Researcher: This site on bacterial nicotinamide-nucleotide adenylyltransferase mixes hydrophobic side chains with charges and exposed backbone. How can a binder cover the greasy parts while compensating polar groups for the water they lose?

The target sequence is MLSTALFIGRFQPFHLGHLDAFKQALSENDRVIIGIGSSEQNYVEENPFTAGERFEMIEKTMDAEGVDHAKYMIIPIRNIDNFSLWASHVKLLCPTFQRLYTGSHMVKELFAKHASDIEVMDVDIKLDANATTIREKILSEDPSWEELVPPTVAEYLKEKHAASRLKDIRLPRK

The starting minibinder, 73 residues long, is MEEENSYILHYDGESYRVAILSIDEDFVTVKVYDEDGNFLFQVEIPVSEVDPDDNSSLSQKVAEAIEEYRRRR

Modeller: We can follow that through replacements in the binder, comparing each trial with the parent, the best design so far. All the structures and effects are computed predictions, untested by experiment.

Researcher: What does Y7N+V47Q+V50S do? Binder Tyr7 rests against target His105, while the loop residues Val47 and Val50 meet target Phe83, with Val50 also reaching Met106.

Modeller: Predicted binding is much weaker, and no reliable pose emerges. Polar side chains probably cover this hydrophobic surface poorly, though the loss cannot be assigned to any one replacement.

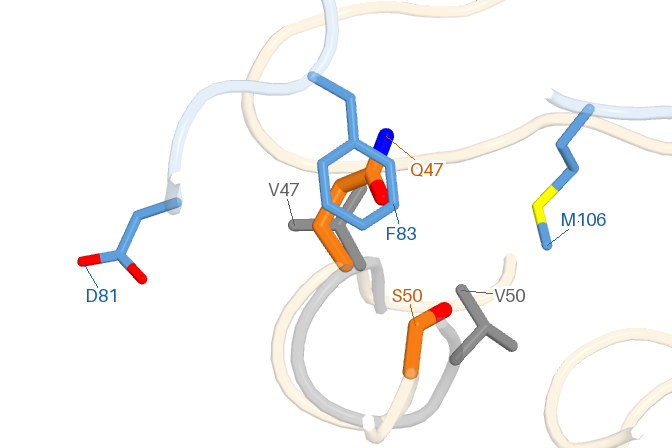
V47Q+V50S overlaid on the parent's pose near target Asp81, Phe83 and Met106, with old side chains gray, new ones orange and target residues blue. In every panel, a dashed line is a polar contact in that particular model; some don't hold up in repeat predictions, and the text doesn't count them.

Researcher: And E25G, at a loop glutamate that grazes target Asn82?

Modeller: It is predicted to stabilize the complex and becomes the parent. Gly25 still only grazes Asn82, but binder Pro52 gains contact with target Leu110, while binder Asp51 loses its hydrogen bond to target Ser38. Glycine's backbone freedom may let the loop settle more comfortably.

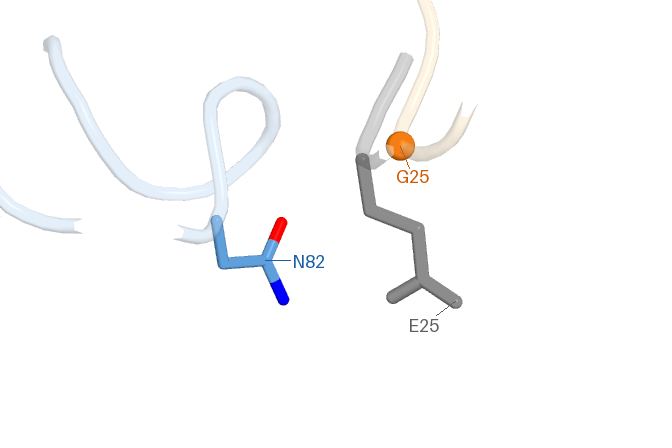
E25G beside target Asn82.

Researcher: What about I23V+D51G+D54P? Ile23, on the second strand, nestles among target Phe83, Met106, Glu109 and Leu110. In the loop before the helix, Asp51 makes only glancing contacts, and Asp54 forms a salt bridge with target Arg10 near the target's acidic Glu46 and Asp128.

Modeller: The predicted effect is strongly negative, and the binder cannot be placed with confidence. A shorter hydrophobic side chain, a lost charge pair and altered loop geometry could each contribute.

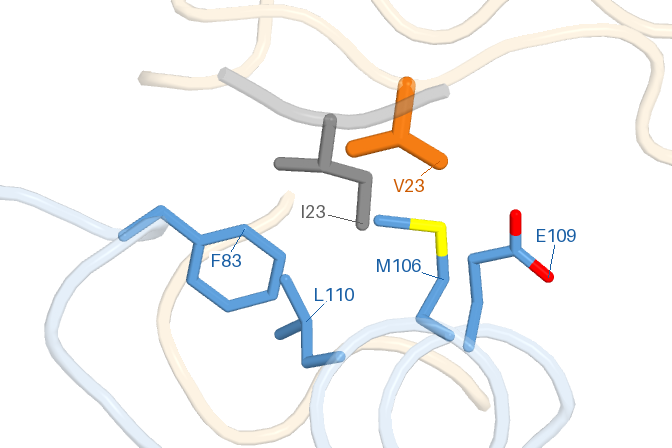
I23V among target Phe83, Met106, Glu109 and Leu110.

Researcher: N55D+S56E changes the start of the helix. Asn55 lies against target His105 and hydrogen-bonds to the backbone of Gly103 and His105, while its own backbone bonds to target Asp128. Ser56 just brushes target Arg10 and Glu46. What follows?

Modeller: Predicted binding is stronger, and both replacements carry forward. Asp55 contacts target Ser104 and hydrogen-bonds to both the backbone and side chain of His105, while Glu56 lightly touches target Thr132. The backbone of binder Ser6 also gains a bond to His105, and binder Asp54 no longer sits near the like charge of Asp128. Better hydrogen bonding around the histidine is a plausible reason, but neither replacement is isolated.

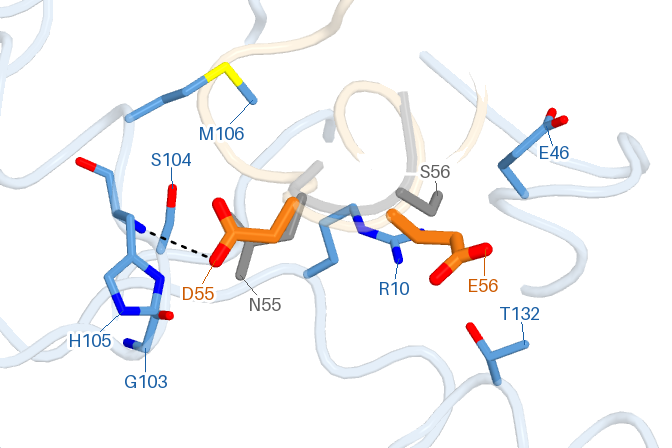
N55D+S56E with target residues including Gly103, Ser104, His105 and Thr132.

Researcher: Does K61R matter? This helix lysine has no persistent target contact.

Modeller: Predicted binding is essentially unchanged, so the parent stays. Arginine keeps the charge and likewise finds no lasting partner.

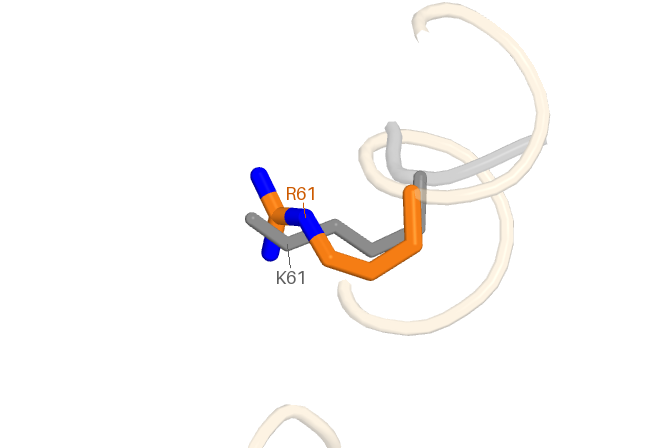
K61R, with no target residue near enough to draw.

Researcher: What happens with I23G, at the isoleucine touching target Phe83, Met106, Glu109 and Leu110?

Modeller: It is predicted to destabilize the complex and is dropped. Gly23 keeps none of those contacts, binder Val50 leaves Met106, and binder Ser6 loses its bond to target His105. Binder Val28 now meets Phe83 and Met106, and binder Asp51 regains target Ser38, but these apparently cannot make up for the missing hydrophobic bulk.

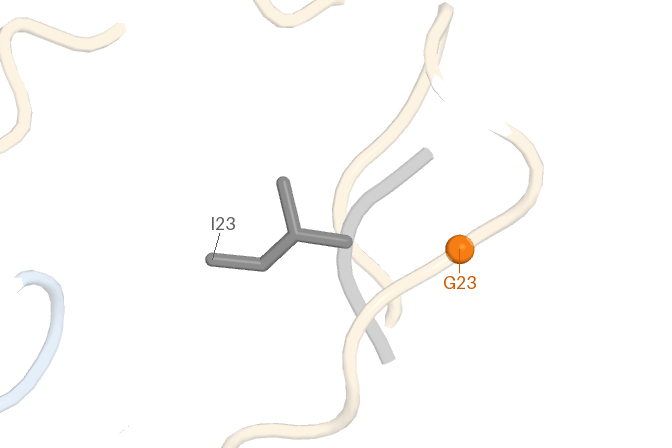
I23G, with the parent overlaid on the new pose and no target residue within drawing range.

Researcher: And S6T? Ser6, on the first strand, bonds to target His105 through its backbone.

Modeller: Predicted binding is weaker, so serine stays. Thr6 has no stable contact, and its binder neighbour Asn5 loses a hydrogen bond to the His105 backbone. Threonine's branching may shift the local chain, which is one way a side chain can affect a backbone contact.

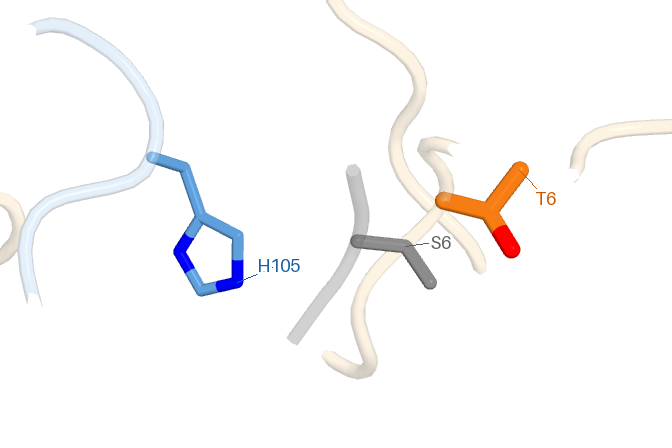
S6T beside target His105.

Researcher: How does D26L+D53E+E67D fare? Loop residue Asp26 and helix residue Glu67 have no regular target partners. Asp53 lies against target Arg10 and Gly37 and hydrogen-bonds to the backbone and side chain of Ser38.

Modeller: The predicted effect is positive, and all three enter the parent. Glu53 keeps the Ser38 bonds and lies against target Ile8, Gly9, Gly37 and Trp86. Binder Asp51 gains a salt bridge to Arg10 and a bond to Ser38, although binder Ile20 and Pro52 lose target Glu109 and Leu110, respectively. Glutamate's extra methylene may reach farther into the site, but the other replacements could also contribute.

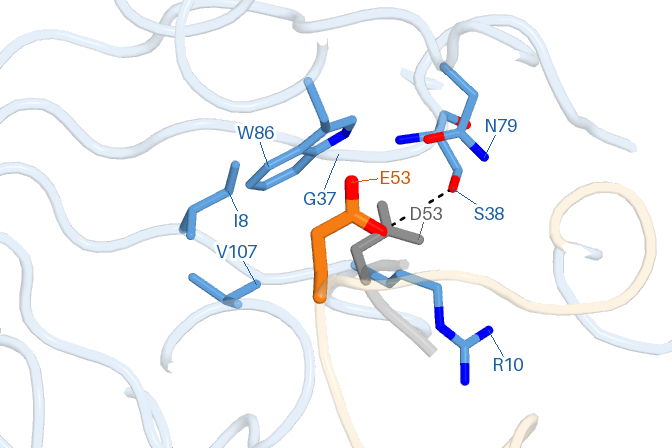
D53E with target residues including Ile8, Arg10, Gly37, Ser38 and Trp86.

Researcher: What of S57T, at a helix serine without a consistent target contact?

Modeller: It is predicted to stabilize the complex and is kept. Thr57 rests against target Glu46, while binder Glu53 loses its bond to the backbone of target Ser38. The added methyl group probably supplies packing that serine cannot.

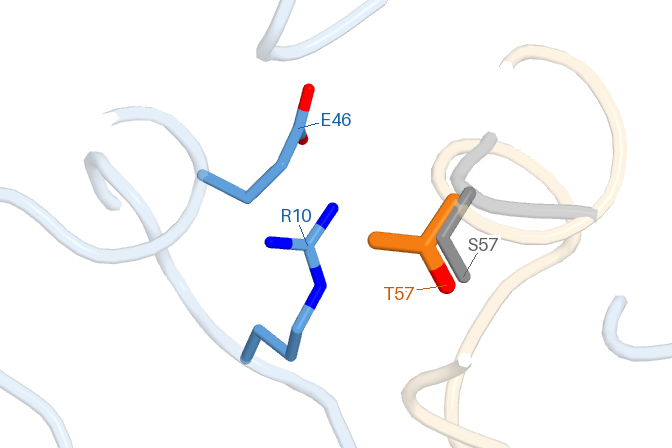
S57T near target Arg10 and Glu46.

Researcher: And Q42E? Gln42, on the fourth strand, does not steadily engage the target.

Modeller: Predicted binding is weaker, so glutamine remains. Glu42 makes no lasting contact either, and the contacts do not explain the loss.

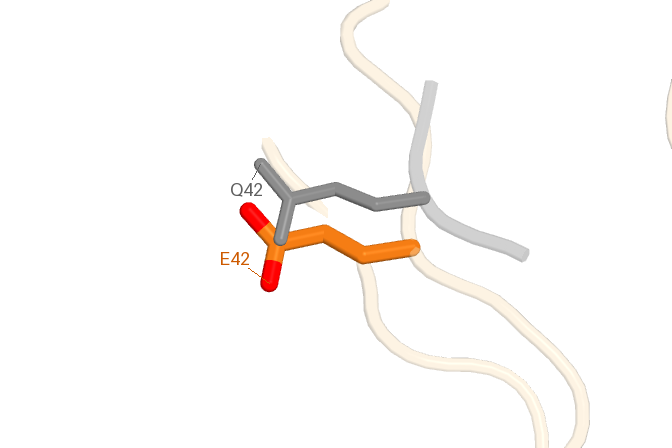
Q42E, with no target residue close enough to show.

Researcher: What does N38R+K61R do? Neither the loop asparagine nor the helix lysine has a regular target partner.

Modeller: The predicted effect is neutral, and neither is kept. Arg61 now forms a salt bridge with target Glu46, while Arg38 finds no partner. The new charge pair may only repay the cost of shedding water and ordering a flexible side chain.

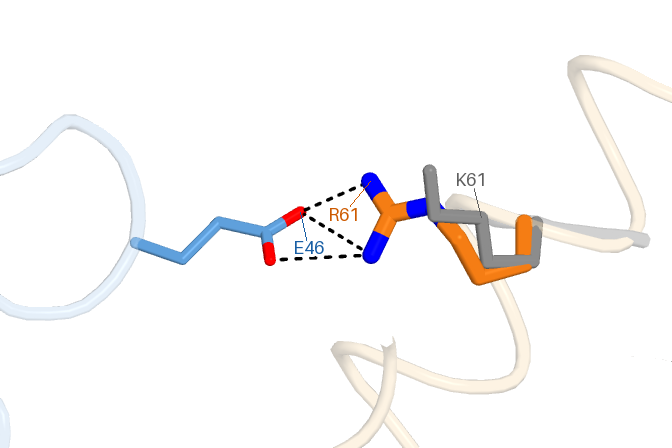
K61R beside target Glu46.

Researcher: H10K+D36N+Q42E changes the first strand, a loop and the fourth strand, all at residues without sustained target contact. What is the result?

Modeller: The combination is predicted to destabilize the complex and is set aside. The new residues gain no contacts that would explain this. Q42E is unfavorable alone, so it may be responsible here too.

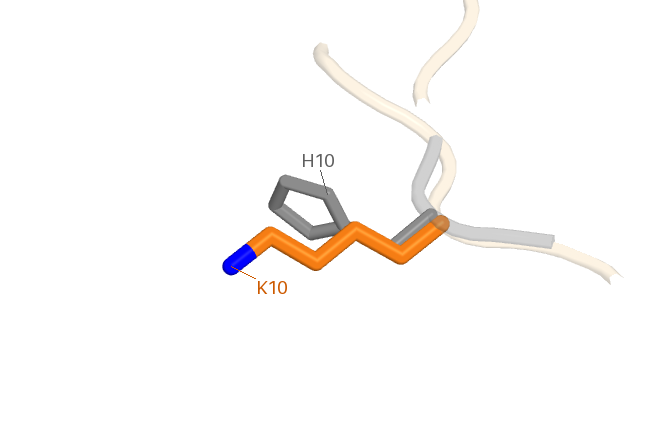
H10K, with no target residue within drawing range.

Researcher: What about I23K? The isoleucine touches target Glu109 as well as Phe83, Met106 and Leu110.

Modeller: The predicted effect is negative, so isoleucine stays. Lys23 holds no target contact, even with Glu109, and binder Val50 and Leu58 both lose Met106. Binder Ser22 picks up target Glu109 and Lys113, and binder Val28 meets Phe83. As with glycine, the likely problem is lost hydrophobic packing, which a nearby opposite charge does not remedy.

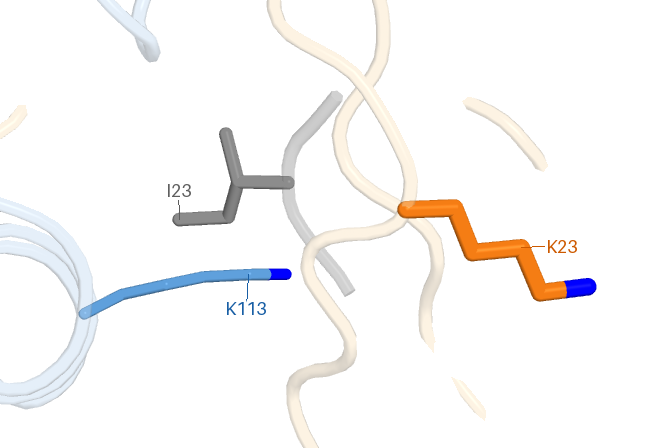
I23K near target Lys113, with the parent overlaid on the new pose.

Researcher: And D51H+D55M? Asp51 now pairs with target Arg10 and hydrogen-bonds to Ser38, Asn47 and Asn79. Asp55 bonds to the backbone and side chain of target His105.

Modeller: Predicted binding is weaker, and both aspartates remain. His51 still touches Arg10 and bonds to Ser38, but lacks the salt bridge and the asparagine bonds. Met55 lies along target Ser104, His105 and Met106 without hydrogen bonding. Binder Glu53 gains contact with Arg10, while binder Ser6 loses His105 and Val50 loses Met106. Added packing seems a poor exchange for these polar interactions, though the two replacements cannot be separated.

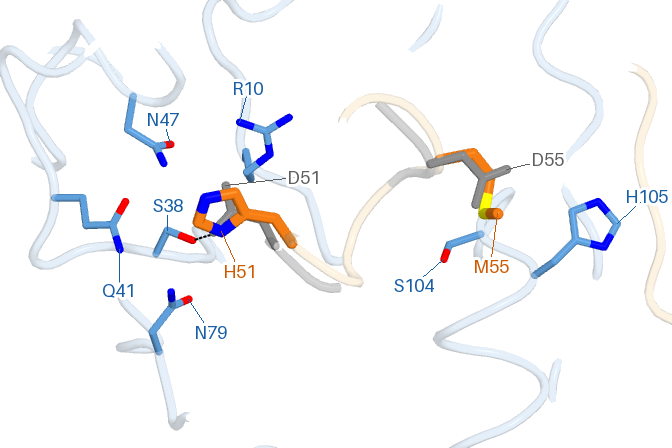
D51H+D55M with target residues including Arg10, Ser38, Asn47, Asn79 and His105.

Researcher: How about Y16F, at a second-strand tyrosine with no persistent target contact?

Modeller: Predicted binding stays about the same, and the parent is retained. Phe16 is equally unengaged, suggesting that the hydroxyl matters little to the interface.

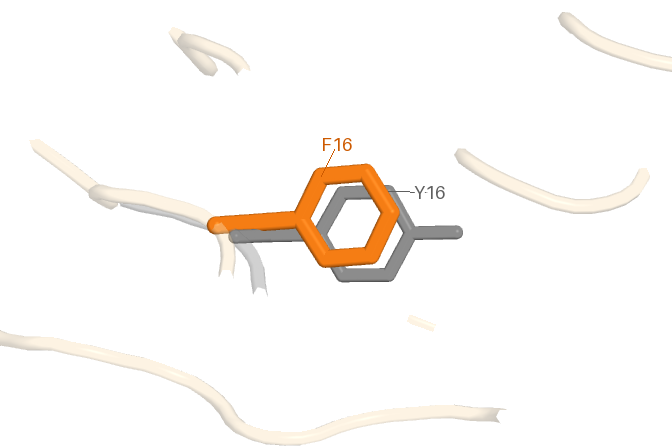
Y16F, with no target residue near enough to draw.

Researcher: And E44Q+Q60A? Glu44, on the fourth strand, lacks a regular partner, and Gln60, in the helix, skims target Glu46.

Modeller: There is no appreciable predicted change, so neither carries forward. Gln44 remains unpaired and Ala60 still skims Glu46, so both positions appear peripheral.

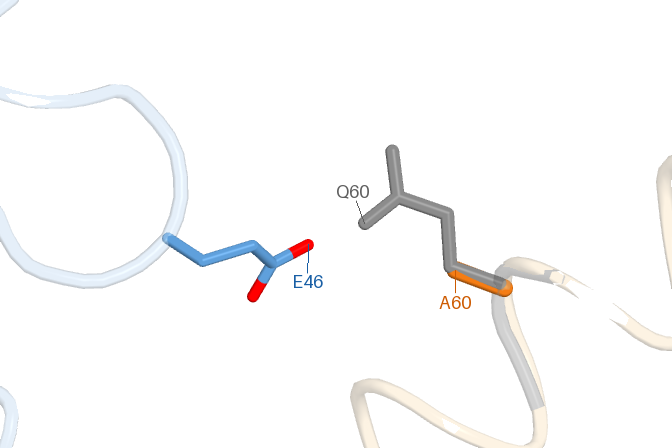
Q60A beside target Glu46.

Researcher: What does Y7F do to the tyrosine resting on target His105?

Modeller: The predicted effect is neutral, and tyrosine stays. Phe7 keeps the same contact, which suggests that the ring provides it without needing the hydroxyl.

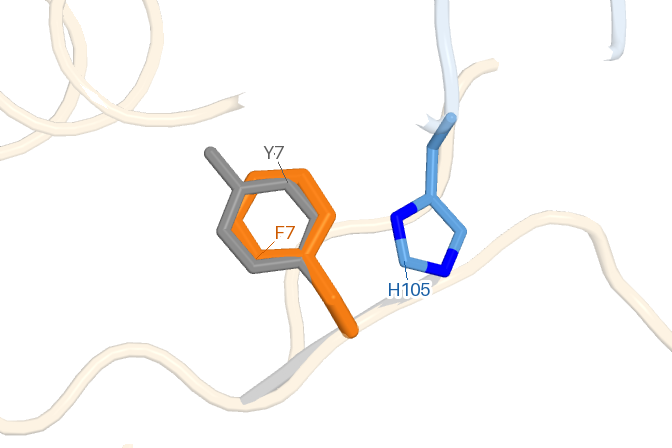
Y7F beside target His105.

Researcher: Which design is best overall?

Modeller: It carries E25G+D26L+D53E+N55D+S56E+S57T+E67D. Its predicted binding is much stronger than the starting design's, and its interface is modelled with confidence.

Its sequence is MEEENSYILHYDGESYRVAILSIDGLFVTVKVYDEDGNFLFQVEIPVSEVDPEDDETLSQKVAEAIDEYRRRR

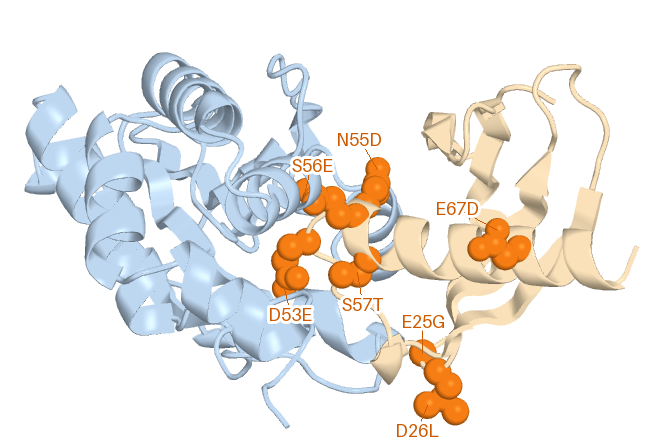
The final complex, with the target pale blue, the binder pale orange and side chains that differ from the start as orange spheres.

Researcher: What does this target want from a binder, then?

Modeller: The predictions favor hydrophobic cover over the target's Phe83, Trp86, Met106 and Leu110 patch, supplied by binder Ile20, Ile23, Val47, Val50, Pro52 and Leu58. Ile23 has the clearest individual support. Nearby, binder Gly25 makes a backbone-to-backbone hydrogen bond with Phe83 in the final model.

They also favor an acidic stretch where the binder's loop enters its helix. Asp51 and Asp54 pair with target Arg10, Glu53 reaches target Ile8 and Trp86, Asp55 bonds to target His105, and Glu56 ends up bonding to target Ala131 and Thr132. Binder Thr57 adds packing against target Glu46, while serine at binder position 6 and an aromatic ring at 7 suit His105.

The predictions argue against glycine or lysine at binder position 23, threonine at 6 and glutamate at 42. They also disfavor putting polar, nonaromatic residues at 7, 47 and 50 together, or giving up the carboxylates at 51 and 55 together. The favored binder keeps its hydrophobic cover intact and places its acids where the target offers a positive charge or a hydrogen-bond donor.